Designing a minibinder against an archaeal DUF309 protein

The target is a DUF309 domain-containing protein from Archaea.

Target sequence: MPPSAQPLSADEEAALEEGCALFDEGKFWHAHESWEDLWNDLKRRSAASNEILLIQGLIQTAALLLHHQRKNRGGVEKQWAKLKPKLDGWTTAWGLDIATHFTVIQSYAEDAGEWTLRAEHHQLPRA

Starting binder: QKVEVSINDFLSAFFEVADEEGAPLSVSKSKFLEVLEEAFGNSPEPQEMSEKEIQKILEKAAKEAGKLSKKTEKLILKKLLSQ

The predicted pose of the binder on its target:
């Protein structure tokens, strides 16, 4: 069965949305930071382990795209290996289309070394 | 006792440590990159650096970018030296 996520609190949703907005602007360093705050909040309230892994995987997609922008093949490959087991199998969560996002990030991972993809397609898919 | 490192190696190590620590690394991202760019002289190429040279870069980044703990500096250093 695909996993499901519980609704976020208003403050948690704001942190998610801030990170998503930064991600959509290509500010992957800052998205990484905003989502780390959400990650710590989820750990603090003992959220389900798959939800903690989900936000951790989203954080790692931001790191992967930063590495891609910098043509850092090793960084792309390392982040992909770490995020894949965290995001694989999700459909939607927290208003995001995780399955589509995972597929897009996979495209960037496969593009490492060729560097054909462009940052202008970094809108995070919504459900 | 020298390793070949690039600015990208520092960024990769930083992200790996951030993920493994499970806590935010409270640093100015732009200041961190600025310190690295200065150290590498705008060169994307790897440079041979001793452990002390790497430590000096990380210490400067910690001072200028904010609250990078000594524990975090050591973890980043360890990843860079194990290349």
């Amino acid at each position: 069965m695909p996993p499901s996520a519980q609704p976020l609190s208003a403050d948690e949703e704001a942190a998610l949305e801030e990170g998503c907005a930064l991600f959509d602007e290509g500010k992957f360093w800052h998205a990484h930071e905003s989502w780390e705050d959400l990650w710590n909040d989820l750990k603090r309230r003992s959220a389900a382990s798959n939800e903690i892994l989900l936000i951790q995987g989203l954080i790692q997609t931001a790191a992967l795209l930063l590495h891609h922008q910098r043509k850092n093949r090793g960084g792309v490959e390392k982040q992909w290996a770490k995020l894949k087991p965290k995001l694989d199998g999700w459909t939607t969560a927290w208003g995001l289309d995780i399955a589509t996002h995972f597929t897009v990030i996979q495209s960037y991972a496969e593009d490492a070394g060729e560097w054909t993809l462009r940052a202008e397609h970094h809108q995070l898919p919504r459900a | 006792q020298k390793v070949e490192v690039s600015i990208n190696d520092f960024l990769s190590a930083f992200f790996e440590v951030a993920d493994e620590e499970g806590a935010p690394l409270s640093v100015s991202k732009s200041k961190f990159l600025e310190v690295l760019e200065e150290a590498f002289g705008n060169s994307p190429e790897p440079q041979e650096m001793s452990e002390k040279e790497i430590q000096k870069i990380l210490e400067k980044a910690a001072k200028e970018a904010g609250k990078l703990s000594k524990k975090t500096e050591k973890l980043i250093l360890k990843k860079l030296l194990s290349q």

The structures and binding effects below all come from computation, not measurement.

1. N8S/F15Y/E16K. Binder N8 hydrogen-bonds to target R70 and N72, F15 nestles among target W29, H32, A63, L66 and H67, and E16 forms a salt bridge with target K78. The combination appears detrimental to predicted binding, so the starting binder remains the working design. No reliable bound structure emerges. A shortened hydrogen-bonding group, a buried hydroxyl or a lysine facing K78 could each be responsible.

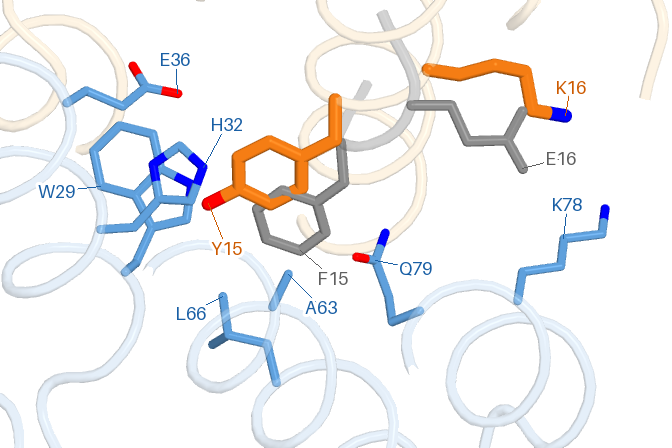
F15Y and E16K near target W29, H32, L66 and K78, with old side chains gray, new ones orange and target residues blue. Each close-up shows one of several predicted models, with close polar atoms joined by dashes; the text goes by what most predictions agree on, which may be fewer bonds.

2. S30E. Binder S30, on helix 2, has no consistent target contact. Bearing this swap, the binder is predicted to bind much more strongly, and it becomes the working design. E30 only brushes target H30, while binder D19 trades its hydrogen bond with target Q60 for bonds to H32 and Q79. These contacts don't readily explain so large a gain.

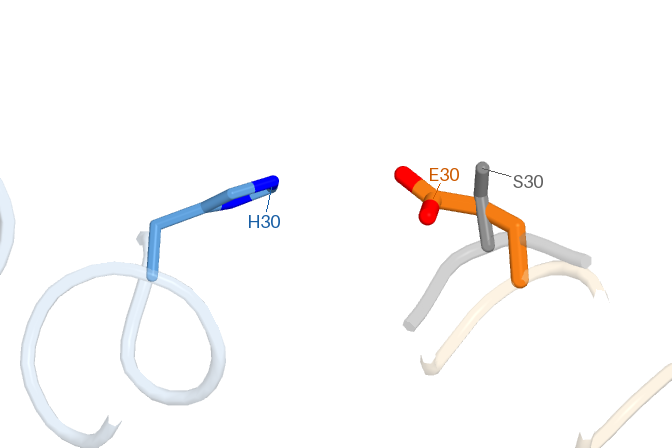
S30E beside target H30.

3. L33A. Binder L33, also on helix 2, grazes target R70. In the predictions this swap is likely a setback, and it is dropped. A33 sits against target W29, and binder K29 gains contacts with target H32 and E33. Perhaps the smaller side chain lets the helix settle less favorably.

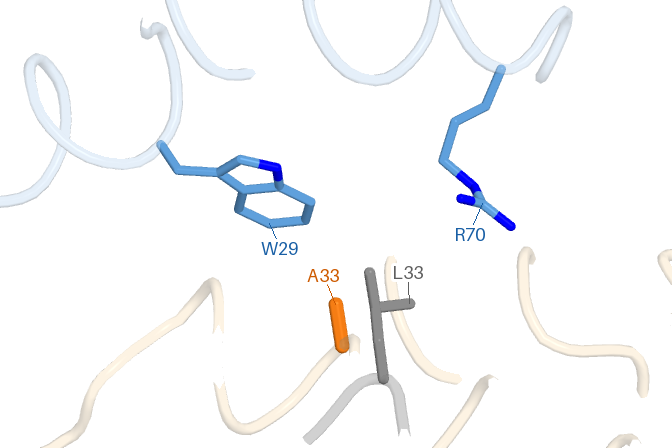
L33A with target W29 and R70.

4. I7V/G22N/V27I. All three contacts are light: binder I7 with target R70, and the loop residues G22 with target W39 and K43, and V27 with target E33. This variant is a stronger predicted binder than the working design and replaces it. N22 hydrogen-bonds to target K43 and binder E30 to target H30, while V7 and I27 stay peripheral. The new bonds may help, but no swap is tested alone.

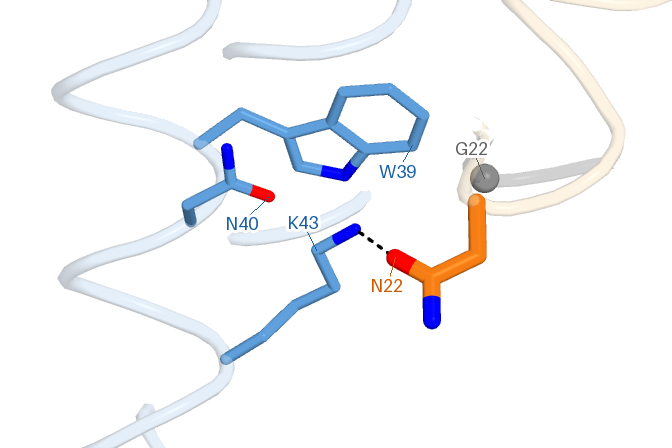
G22N near target W39, N40 and K43.

5. A18E/K29G/L33E. Binder A18 skims target W39, K29 lies against target W29 and E33 and pairs with E36, and L33 now rests on target W29. The set appears highly beneficial to modelled binding and is carried forward. E18 hydrogen-bonds to target H32, despite the like charge of target E36 nearby. Binder E33 hydrogen-bonds to target W29 and forms a salt bridge with R70, while G29 makes only faint contact. The new polar links plausibly outweigh the lost lysine contacts.

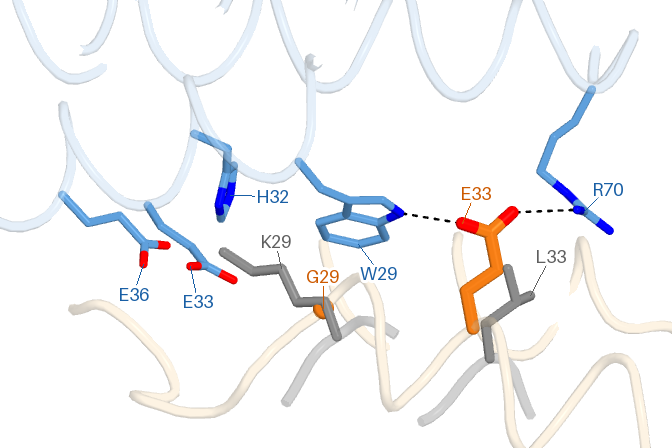
K29G and L33E with target W29, E33, E36 and R70.

6. A23P/E33N. Binder A23 lightly contacts target W39 and K43, and binder E33 links target W29 and R70. With these swaps, the binder is expected to bind less strongly, so neither is kept. P23 has no lasting contact, and N33 merely grazes R70. A short, neutral amide cannot supply the salt bridge, though proline may also strain the loop.

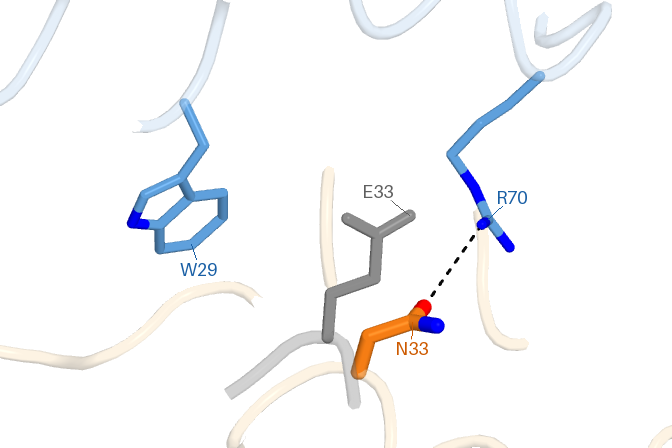
E33N with target W29 and R70.

7. E18S/E33D. Binder E18 bonds to target H32, and binder E33 to target W29 and R70. By the calculations, the pair is likely a major setback, and the working design stands. S18 only brushes target E36 and W39, and D33 keeps no stable contact. Aspartate preserves the charge, so reach probably matters, but both side chains shorten at once.

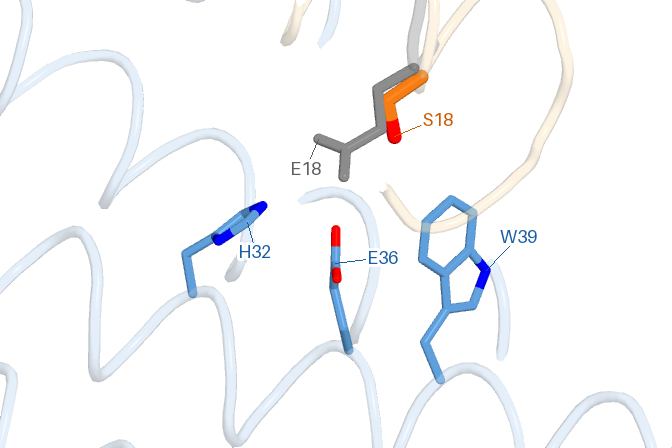
E18S near target H32, E36 and W39.

8. N8E/I27R/E33W. Binder N8 hydrogen-bonds to target R70 and N72, I27 grazes target E33, and binder E33 holds target W29 and R70. This variant is a far weaker predicted binder than the working design and is discarded. It gives no trustworthy complex to inspect. Disturbing two of R70's partners together is a possible cause.

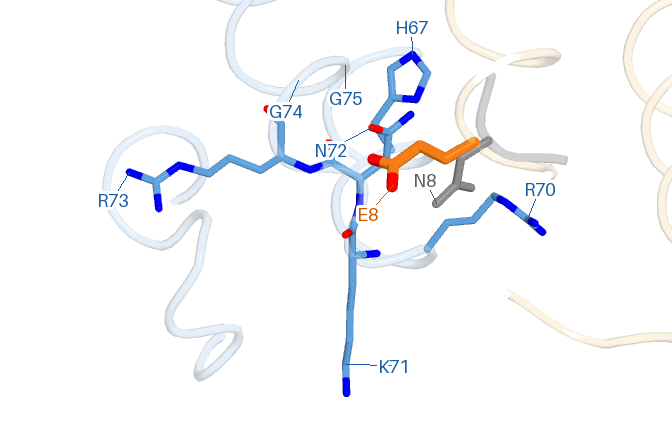
N8E, laid onto the earlier design's pose, near target H67, R70 and N72.

9. G29E. Binder G29 sits just within reach of target W29 and E33. The swap appears strongly detrimental to computed binding and is rejected. E29 presses on target W29, which loses its packing with binder E30 and its hydrogen bond with binder E33. A side chain here seems to get in its neighbors' way.

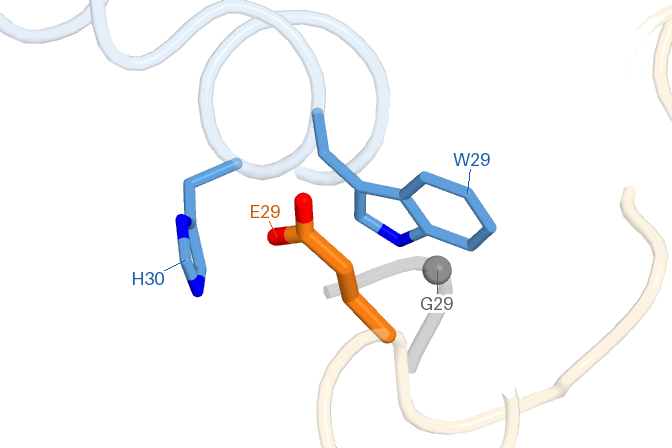
G29E beside target W29 and H30.

10. E33L. This reverts the binder glutamate that bridges target W29 and R70. Bearing the leucine, the binder is predicted to bind much less strongly, so glutamate stays. L33 scarcely reaches R70 and can form neither the hydrogen bond nor the salt bridge. Because the swap is made alone, it supports binder E33 as a real contributor to variant 5's predicted gain.

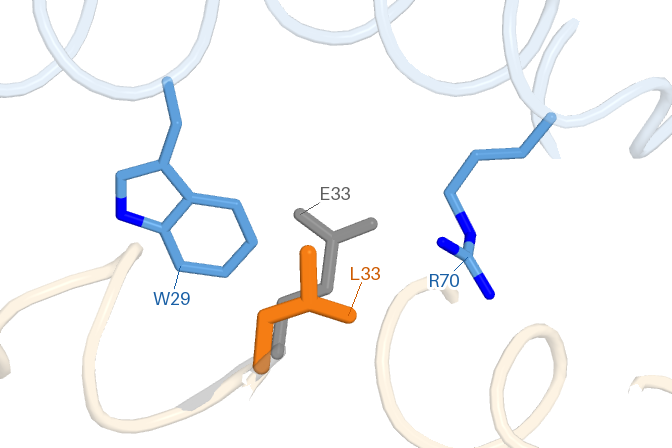
E33L with target W29 and R70.

11. D19M/L80A. Binder D19 at this point hydrogen-bonds to target Q60 and pairs with target K82, while L80, on helix 4, has no regular target contact. The pair is likely an improvement in predicted binding and enters the working design. M19 lies against target W39, Q56, I59 and Q60, A80 stays off the interface, and binder Q83 gains a hydrogen bond to target K78. Flexible, nonpolar methionine plausibly suits the W39 and I59 patch, although L80A may contribute indirectly.

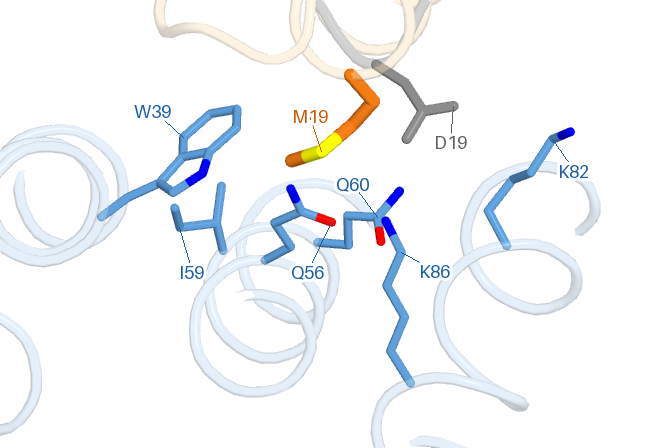
D19M among target W39, Q56, I59, Q60 and K82.

12. E18K. Binder E18 hydrogen-bonds to target H32, close to the negative charge of target E36. The variant is about level with the working design in predicted binding, so E18 is retained. K18 keeps the H32 bond, packs against target E36 and W39, and adds a salt bridge to E36, while binder F15 loses its packing with H32. Reaching the histidine seems to matter more than the sign of the charge.

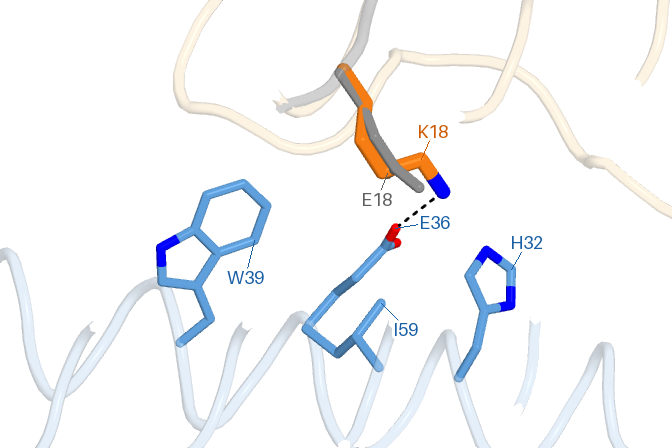
E18K with target H32, E36 and W39.

13. F14L/G29A. Binder F14 leans on target W29, which binder G29 only skims. The pair appears detrimental in the models and is set aside. L14 no longer holds a target contact, while A29 meets the tryptophan. Lost aromatic packing could explain it, as could crowding at position 29, in line with G29E.

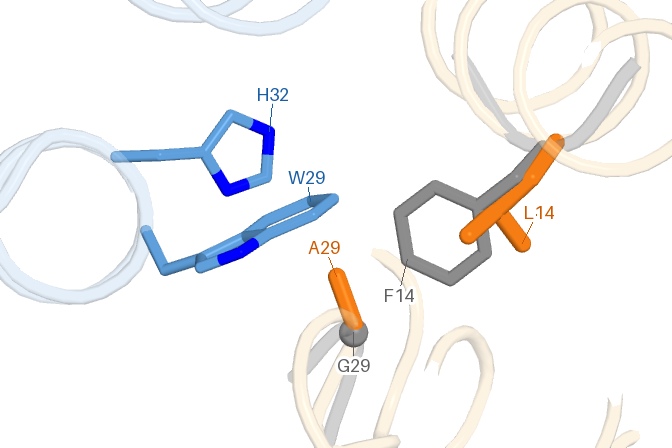
G29A and F14L near target W29 and H32.

14. F15G. Binder F15 occupies the pocket lined by target W29, H32, A63, L66 and H67. With glycine there, the binder is expected to bind far less strongly, and F15 stays. No dependable binding pose is found. Removing the ring presumably empties the pocket, and glycine may also loosen helix 1.

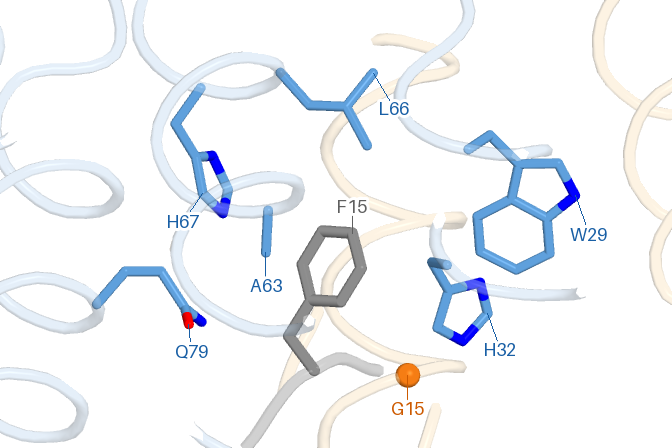
F15G with target W29, H32, A63, L66 and H67.

15. L11I/E16R/A23Y. Binder L11 rests on target R70, E16 pairs with target K78, and A23 brushes target W39 and K43. The trio is likely a step back in computed binding and is not adopted. I11 adds packing with target W29 and H67, Y23 remains marginal, and R16 puts a positive charge beside K78. Repulsion there is a reasonable suspect, though it isn't isolated.

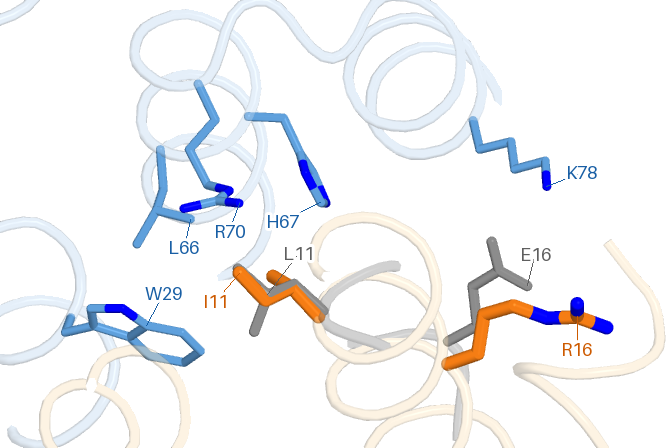
L11I and E16R with target W29, H67, R70 and K78.

16. E18Y. Binder E18 supplies a hydrogen bond to target H32. The tyrosine variant is a much weaker predicted binder than the working design and is rejected. Y18 packs against target H32, E36 and W39 but makes no hydrogen bond to the histidine, and binder P24 loses its packing with W39. Glutamate and lysine both make that bond, and a bulky ring apparently cannot compensate for losing it.

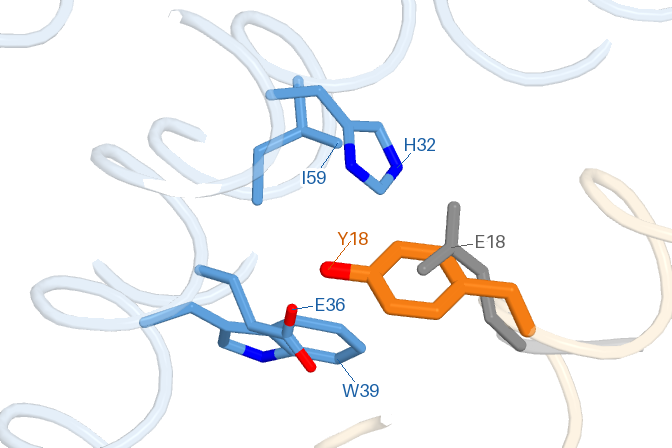
E18Y with target H32, E36 and W39.

The best design overall is variant 11, which carries I7V/A18E/D19M/G22N/V27I/K29G/S30E/L33E/L80A. It has a confidently modelled interface and is predicted to bind far better than the starting binder.

Final binder: QKVEVSVNDFLSAFFEVEMEENAPLSISGEKFEEVLEEAFGNSPEPQEMSEKEIQKILEKAAKEAGKLSKKTEKLILKKALSQ

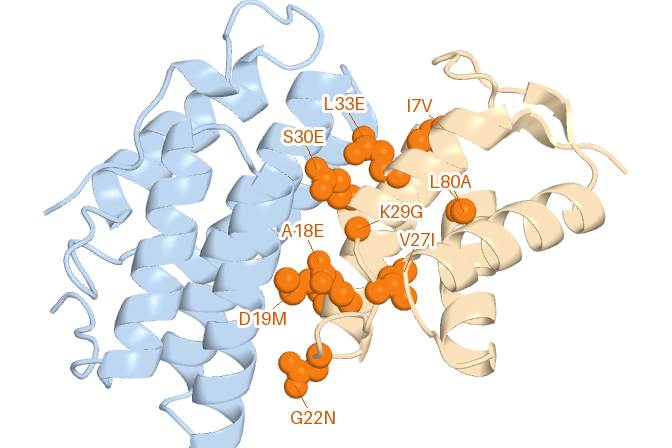
The final complex, with the target pale blue, the binder pale orange and side chains that differ from the start as orange spheres.

So what does this target want? The predictions favor phenylalanine at binder position 15, filling the pocket between target W29 and H67. They favor glutamate at binder 33, long enough to link target W29 and R70, and at binder 30, beside target H30. Position 18 does best with a long, flexible polar side chain that bonds to target H32, and either glutamate or lysine serves.

With less certainty, since these were only changed in combination, they favor methionine at 19 against target W39 and I59, an aromatic ring at 14 against target W29, asparagine at 8 and 22 for hydrogen bonds to target R70 and K43 respectively, and an acid at 16 opposite target K78.

The predictions argue against emptying the F15 pocket, shortening or neutralizing binder E33, putting tyrosine at 18, enlarging the glycine at 29, and probably placing a positive charge at 16. Extra packing is not enough if it costs a well-placed polar bond.